Client: The target is DUF6036 domain-containing protein, from Bacteria.
Target sequence: MNQKNILHPFLKPIKDLSELIKVTNNKGIIIGGIAASILGKPRFTSDVDVLILFQKDDIAGFIKQADSCGIIPRITNPIRFALKNKVILLKHKETGINIDIAIGLLPFEHEIVNRSKIFDIEGIKINLPQPEDLIILKAIAHRPMDLEDIRMIIKIYPRLDLKRIEKTVKEFASFLEMPELWTDLTKILK
Starting binder, 63 residues: MLEGFKNKKEFIIYLFQFYMGKGVIDEVLEFFEENEDDEDFDEEYEDFMKDFYEDMIEYLDSL

Modelled complex:
């Protein structure tokens, strides 16, 4: 299974999402399973997960502009949900693929967006997190599939900034009182 | 680390909803949509999120 075949169903959603981020003058990165498939080992994923730093506090305006790009709400009250949960729940109209957007608030989220790199996927330019930053996100998520994604990323990128990974994951682990976020990662980093 | 969040609970719920996968978002969304028209929805939602946070911490301890 290669990267092209796994990503092909997402090309239209990603293209329309990229245009939406551009025309709204925001900064965004694709994360989650699509980022793991590009930076690590290609694997099946069902949704597009996006982290966006919003330049304006105008969720309603963003959703209105999304409609012009073929991206619509997938829930009845997307603005109220976003205000309470800091997530905008959309879907790509043509394909039905979910597009879930984290509203970037944390200093760490600002860092990973600003550190991101542009990738050209079949002529579509998208930002992805640095490998270290994707590892950190998945270490925090801490599910078996996230840990497997980390194993694959480490195999592909032999010269990771391990100090950044250690410092950041330890800070989350300490704050969350979840030492396993770091201790389980150490088993993978060796 | 917590800028933009009122407290540790709100921060953890955000992490679980978005970075922990779709099942968490679906449970929060289901409660939201079933109850959003209630006069006391904001209080009910806060109570739900408190209980959900406690359940998620217990789940993580079982991993």
């Amino acid at each position: 299974m290669n990267q092209k075949n796994i990503l092909h169903p997402f090309l239209k959603p990603i293209k329309d999402l990229s245009e939406l981020i551009k025309v709204t003058n925001n900064k965004g990165i694709i994360i989650g399973g699509i980022a793991a498939s590009i930076l690590g080992k290609p694997r099946f994923t069902s949704d597009v997960d996006v982290l966006i730093l919003f330049q304006k506090d105008d969720i309603a305006g963003f959703i209105k502009q999304a409609d012009s790009c073929g991206i619509i709400p997938r829930i009845t009250n997307p603005i109220r949900f976003a205000l309470k949960n800091k997530v905008i729940l959309l879907k790509h109209k043509e394909t039905g693929i979910n597009i879930d957007i984290a509203i970037g608030l944390l200093p760490f989220e600002h860092e990973i967006v600003n550190r991101s790199k542009i990738f050209d996927i079949e002529g579509i330019k998208i930002n992805l997190p640095q490998p270290e930053d994707l590892i950190i996100l998945k270490a925090i998520a801490h599910r078996p599939m996230d840990l497997e994604d980390i194993r694959m990323i480490i195999k592909i990128y032999p010269r990771l900034d391990l100090k950044r990974i250690e410092k950041t994951v330890k800070e989350f682990a300490s704050f969350l009182e979840m030492p396993e976020l770091w201790t389980d990662l150490t088993k993978i980093l060796k | 680390m917590l800028e933009g969040f009122k407290n540790k609970k709100e921060f953890i719920i955000y992490l679980f909803q978005f970075y922990m996968g779709k099942g968490v978002i679906d449970e929060v969304l289901e409660f939201f949509e079933e109850n959003e028209d209630d006069e006391d929805f904001d209080e009910e939602y806060e109570d739900f999120m408190k209980d959900f946070y406690e359940d998620m911490i217990e789940y993580l301890d079982s991993l």
Every structure and binding verdict here is computed, not measured. The first design carries three mutations: L2→Y in the binder's leading loop, G21→N in the loop between helices 1 and 2, and L29→A in helix 2. L2 lies against the target's F175, G21 only grazes R143, and L29 covers I75, F81 and L89. Does this sacrifice predicted binding strength?

Consultant: No, predicted strength improves, and by a large margin, so all three mutations carry forward. Y2 still meets F175, N21 has no lasting contact, and A29 keeps only F81. The binder's K22 adds a salt bridge to D47. The contacts don't explain so large a gain, and nothing separates the three mutations.

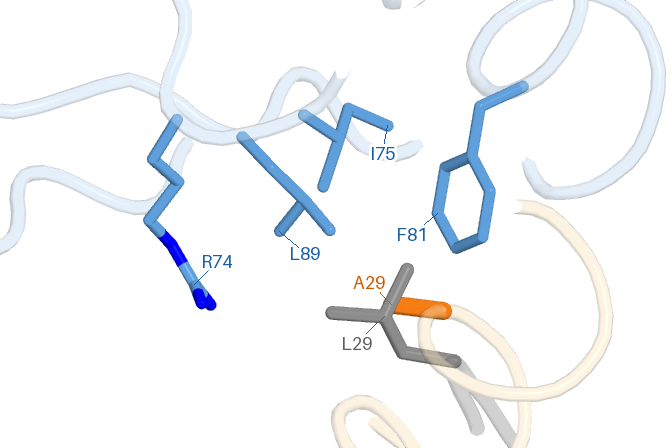
L29→A near the target's R74, I75, F81 and L89, with the old side chain gray, the new one orange and the target's residues blue. Only one of the repeated predictions is pictured each time, with dashes for its possible hydrogen bonds; the text follows the consensus of the predictions, so the two can differ.

Client: Next, F18→R in helix 1 and E46→D in helix 3. F18 sits among the target's V87, D100, I101 and A102; E46 touches nothing lasting. Would the pair be expected to help or hurt the interaction?

Consultant: Hurt, according to the prediction; the best design so far stands. R18 bonds to the backbone of K86 and forms a salt bridge with E109, but of F18's old neighbors it keeps only A102. Probably the new charge doesn't repay the lost apolar packing. D46 still touches nothing.

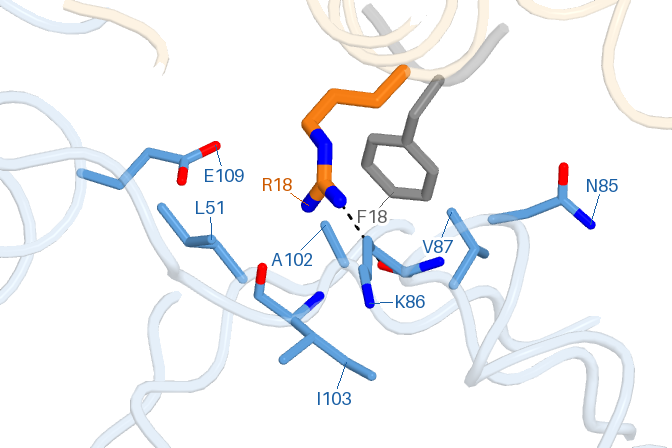
F18→R beside the target's L51, N85, K86, V87, A102, I103 and E109.

Client: Now E3→Y in the leading loop, with F11→M and F18→Q in helix 1. E3 makes only loose contact with L105, L106 and P107, F11 lies against L106 and F175, and F18 is in the pocket just described. Is the predicted effect on affinity enhancing, neutral or detrimental?

Consultant: Neutral; the design ranks about level and isn't carried forward. Q18 bonds to the backbone of K86 and keeps A102, Y3 rests on P107, and M11 keeps F175. The binder's M1 and Y2 lose contacts, while I12 and L15 gain some. Glutamine is polar but uncharged, which may be why this pocket tolerates it better than arginine.

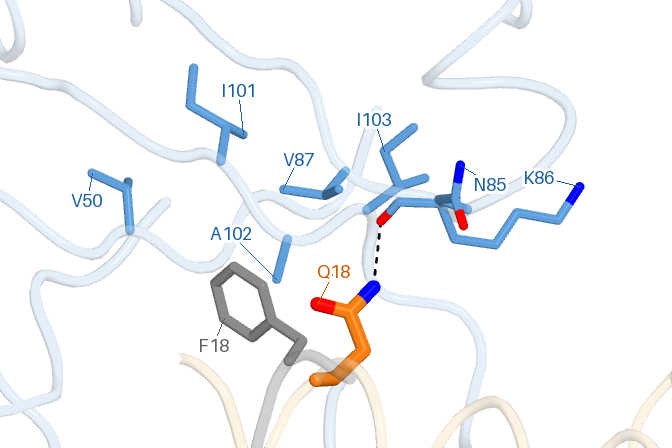
F18→Q beside the target's V50, N85, K86, V87, I101, A102 and I103.

Client: Take F18→R again, this time with M20→G, also in helix 1. M20 covers the target's I140 and M178. Is this design predicted to be a tighter or a looser binder than the best design so far?

Consultant: Looser, so it is set aside. R18 again reaches E109 and the backbone of K86, and now that of I103. G20 has no side chain to cover I140 or M178; only its backbone bonds, to R143. Apolar cover is probably lost at both positions, though the design can't divide the blame.

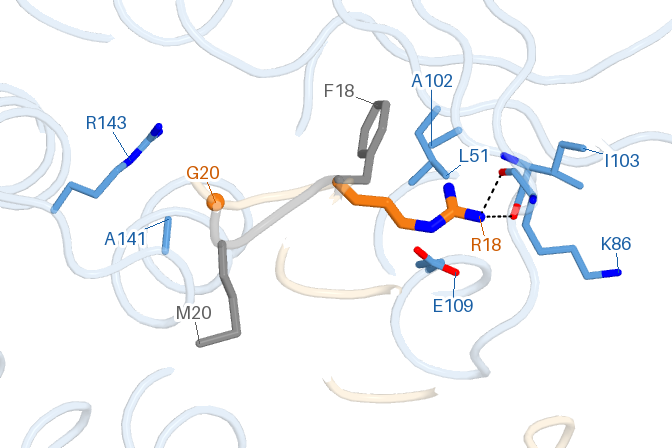
F18→R and M20→G beside the target's L51, K86, A102, I103, E109, A141 and R143.

Client: The next design has F11→Y in helix 1, E36→W in the loop before helix 3, and D42→W in helix 3. F11 touches L106 and F175, E36 bonds through its backbone to R80, and D42 forms salt bridges with R80 and K84. Does it enhance predicted binding?

Consultant: No, it is predicted to reduce binding severely, and the best design so far is unchanged. The model finds no reliable placement for the new side chains, so there are no new contacts to read. One likely factor is that tryptophan can't replace D42's negative charge between two basic residues.

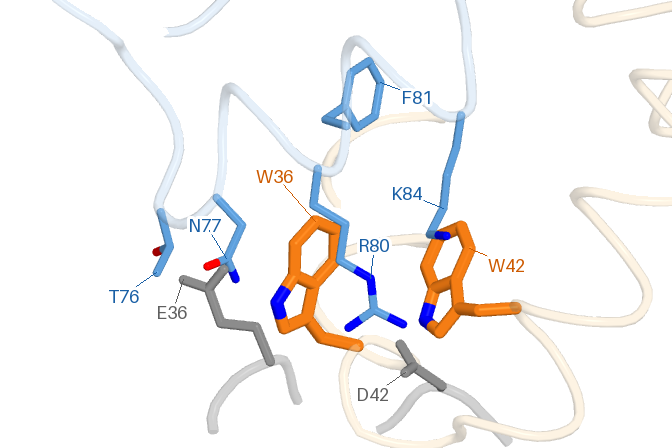
E36→W and D42→W near the target's T76, N77, R80, F81 and K84.

Client: Consider I25→F and F32→W in helix 2, plus L63→Q at the tail. I25 lies against F81 and V87, F32 against R80, F81 and K84, and L63 only brushes M178 and E180. Does this undermine what the best design so far is predicted to do well?

Consultant: Yes, badly, by the prediction, and it is dropped. Yet W32 keeps all of F32's contacts and adds I75, N77 and a bond to the backbone of T76. F25 trades F81 for L89, and Q63 touches nothing lasting. Elsewhere, A29 loses F81 and E36 loses its backbone bond to R80. Added contacts at position 32 clearly don't guarantee a better rank, and the contacts alone don't explain this one.

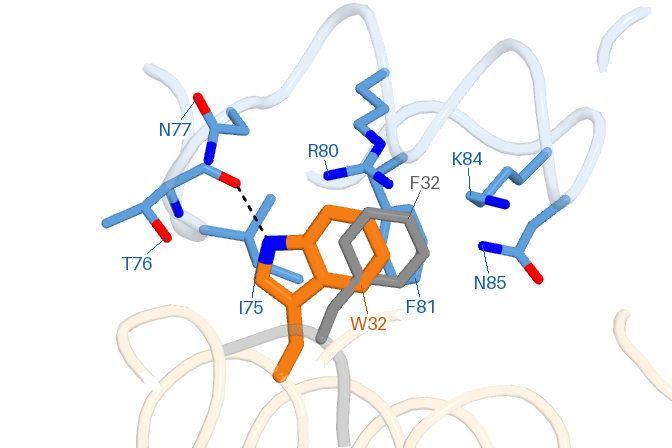
F32→W near the target's I75, T76, N77, R80, F81, K84 and N85.

Client: Position 32 again, as F32→L, with Y45→E in helix 3. Y45 lies against K84 and hydrogen-bonds to N85. Is predicted strength sacrificed?

Consultant: Yes, heavily; the best design so far remains. No dependable placement emerges for either new side chain. Both mutations remove an aromatic ring from the patch around R80, F81 and K84, which is a plausible reason, but they were not tried apart.

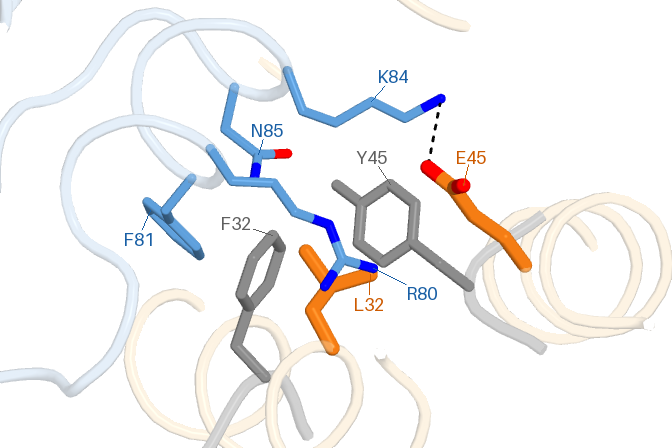
F32→L and Y45→E near the target's R80, F81, K84 and N85.

Client: What about F11→M in helix 1 with F41→N at the start of helix 3? F11 touches L106 and F175, and F41 lies against R80. Is that expected to help or hurt?

Consultant: Hurt, in the prediction, so neither mutation is kept. M11 holds both of F11's contacts and N41 still meets R80, so the contacts say little. Perhaps the small, polar asparagine covers R80 less well than a ring does.

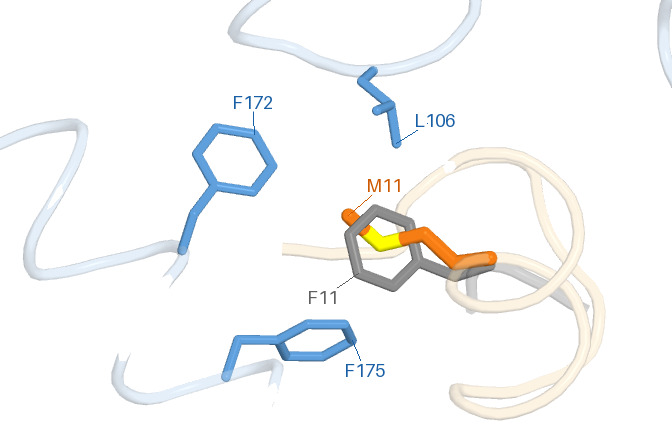
F11→M near the target's L106, F172 and F175.

Client: Now Q17→M in helix 1, with I57→M and D61→K in helix 3. Q17 only skims the target's N85, and the other two have no lasting contact. How would the effect on predicted affinity be classified?

Consultant: Enhancing. All three mutations join the best design so far. M17 now rests firmly on N85, and nearby I12 gains F175, while M57 and K61 still touch nothing lasting. The longer apolar side chain at 17 may contribute, but the gain belongs to the three together.

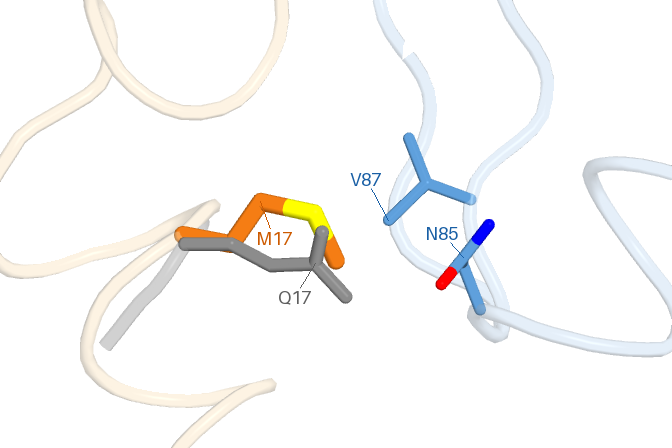
Q17→M near the target's N85 and V87.

Client: The next design has Y19→W in helix 1, with A29→P and F32→A in helix 2. Y19 touches I31, E109 and L137 and hydrogen-bonds to E109; A29 meets F81; F32 covers R80, F81 and K84. Tighter or looser, by prediction?

Consultant: Far looser, and it is discarded. None of the three new side chains gets a trustworthy placement. Proline tends to disrupt helices, so A29→P is one likely cause, though the other two mutations may matter as much.

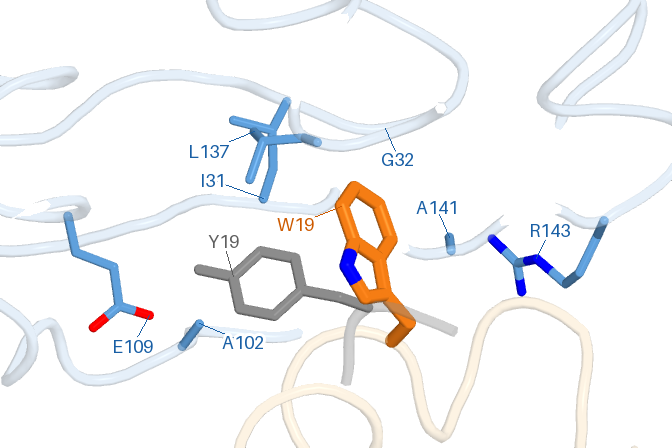
Y19→W near the target's I31, G32, A102, E109, L137, A141 and R143.

Client: F18→R returns, now with F16→Y, both in helix 1. F16 has no lasting contact, and F18 still fills the pocket of V87, D100, I101 and A102. Does this enhance predicted binding?

Consultant: No, it is predicted to reduce it, so the best design so far holds. R18 finds E109 and the backbone of I103 but, once more, keeps only A102 from the pocket. Y16 touches nothing. The likeliest reason is again a charge replacing apolar packing.

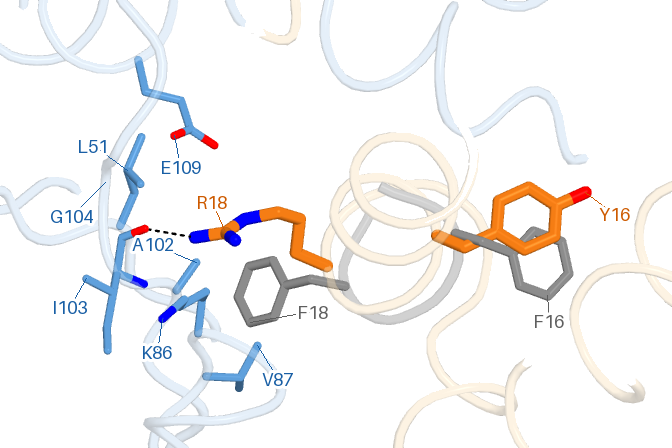
F18→R and F16→Y near the target's L51, K86, V87, A102, I103, G104 and E109.

Client: Suppose M17→Q reverses an earlier mutation, alongside M20→F in helix 1 and D42→E in helix 3. M17 rests on N85, M20 on I140, A141 and M178, and D42 bridges R80 and K84. Does this undermine the best design so far?

Consultant: Yes, by the prediction, and it is not kept. Q17 hydrogen-bonds to N85, and E42 preserves both salt bridges. F20 keeps I140 and A141 but loses M178, which may be part of the cost. The three effects can't be separated.

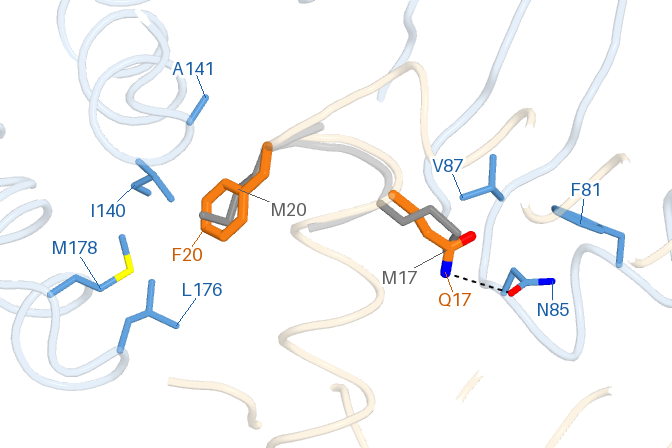
M20→F and M17→Q near the target's F81, N85, V87, I140, A141, L176 and M178.

Client: Next come Y2→L in the leading loop, with I12→M and Y14→I in helix 1. Y2 meets F175, I12 meets F175 and L176, and Y14 touches K86, V87, L106 and E109, with a hydrogen bond to E109. Is predicted strength sacrificed?

Consultant: Yes, and the best design so far stays. L2 still meets F175, M12 keeps only L176, and I14 touches K86 and L105. Isoleucine can't hydrogen-bond to E109 through its side chain, a probable part of the loss.

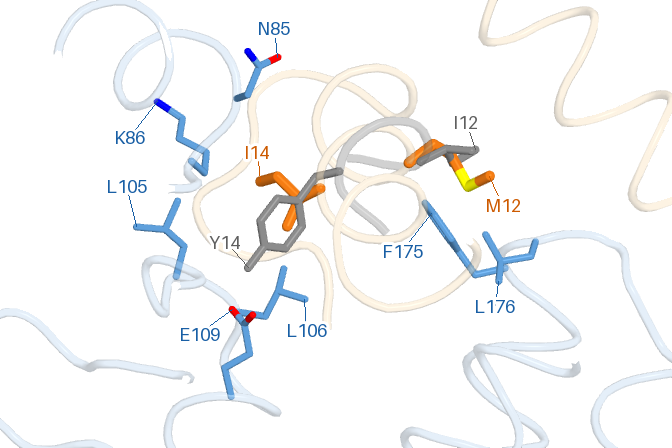
Y14→I and I12→M near the target's N85, K86, L105, L106, E109, F175 and L176.

Client: Then M17→L in helix 1 with E33→L in helix 2. M17 rests on N85. E33 lies against I75 and T76 and hydrogen-bonds to T76's side chain and backbone. Help or hurt, by prediction?

Consultant: Hurt, so both are left out. L17 still rests on N85, but L33 touches only T76 and makes no hydrogen bond. Losing a polar partner for T76 is the likelier cause.

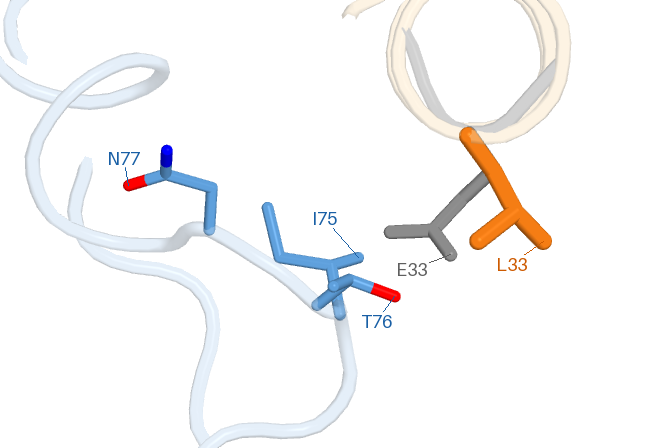
E33→L near the target's I75, T76 and N77.

Client: Position 33 once more, as E33→N, with F16→Y. F16 still has no lasting contact. Enhancing, neutral or detrimental to predicted affinity?

Consultant: Enhancing, and both mutations carry forward. N33 keeps I75 and the bond to T76's backbone, giving up only the one to its side chain. Nearby E36 gains a hydrogen bond to N77 and a salt bridge with R80. Asparagine probably suits this spot by staying polar, though F16→Y came with it.

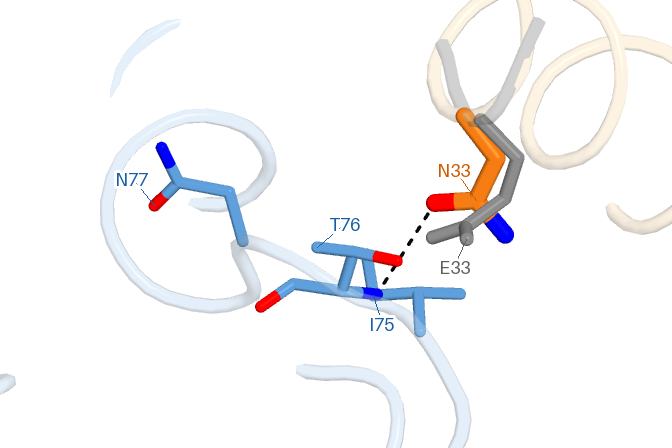
E33→N near the target's I75, T76 and N77.

Client: And E3→K in the leading loop with F18→R? E3 barely reaches L105, L106 and P107, and F18 keeps its usual pocket. Tighter or looser, by prediction?

Consultant: Much looser, and it is rejected. K3 moves onto F175, while M1 loses E171, F172 and F175. R18 makes its familiar bonds to E109 and the backbones of K86 and I103, again at the expense of the pocket. The charge at 18 is a likely culprit, perhaps compounded by the disturbed loop.

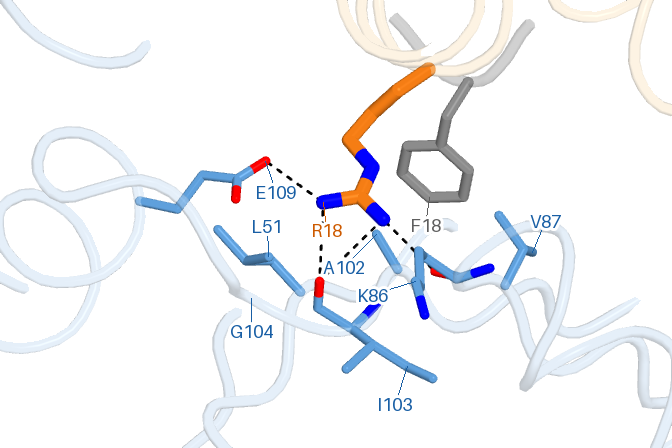
F18→R near the target's L51, K86, V87, A102, I103, G104 and E109.

Client: Which design stands as the best, and how does it compare with the start?

Consultant: The one carrying L2→Y, F16→Y, Q17→M, G21→N, L29→A, E33→N, I57→M and D61→K. It is predicted to bind far better than the start.
Best design: MYEGFKNKKEFIIYLYMFYMNKGVIDEVAEFFNENEDDEDFDEEYEDFMKDFYEDMMEYLKSL

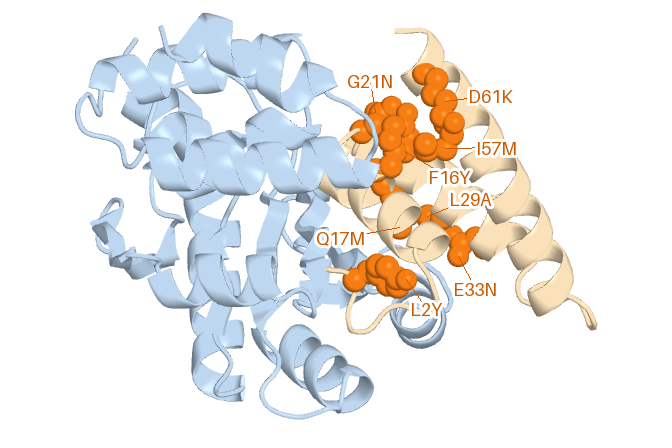
The whole complex, with the target pale blue, the binder pale orange and the side chains that differ from the start shown as orange spheres.

Client: So what does this target want from a binder?

Consultant: The predictions favor a bulky, uncharged side chain at 18, against V87, I101 and A102. All four designs with arginine there rank lower, despite its bond to E109; glutamine came out level, in company with other mutations. Beside that pocket, K22 faces D47, D49 and D100, where a positive charge makes sense, though no design changed it.

Around R80, F81 and K84, they favor aromatic F32 and Y45 with acidic D42. Tryptophan, leucine and alanine at 32 all appear in much weaker designs, but never alone. At 33, a polar side chain that bonds to T76's backbone looks better than a greasy one.

Along helix 1, tyrosines at 14 and 19 suit E109, and apolar F11, I12 and L15 suit the greasy surface of L106, F172, F175 and L176. M20 covers I140, A141 and M178, and both its replacements sit in weaker designs.

The things to avoid are a charge in the pocket at 18, proline within helix 2, and the assumption that more contacts mean tighter predicted binding: L29→A lost contacts in a much better design, while F32→W gained them in a much worse one.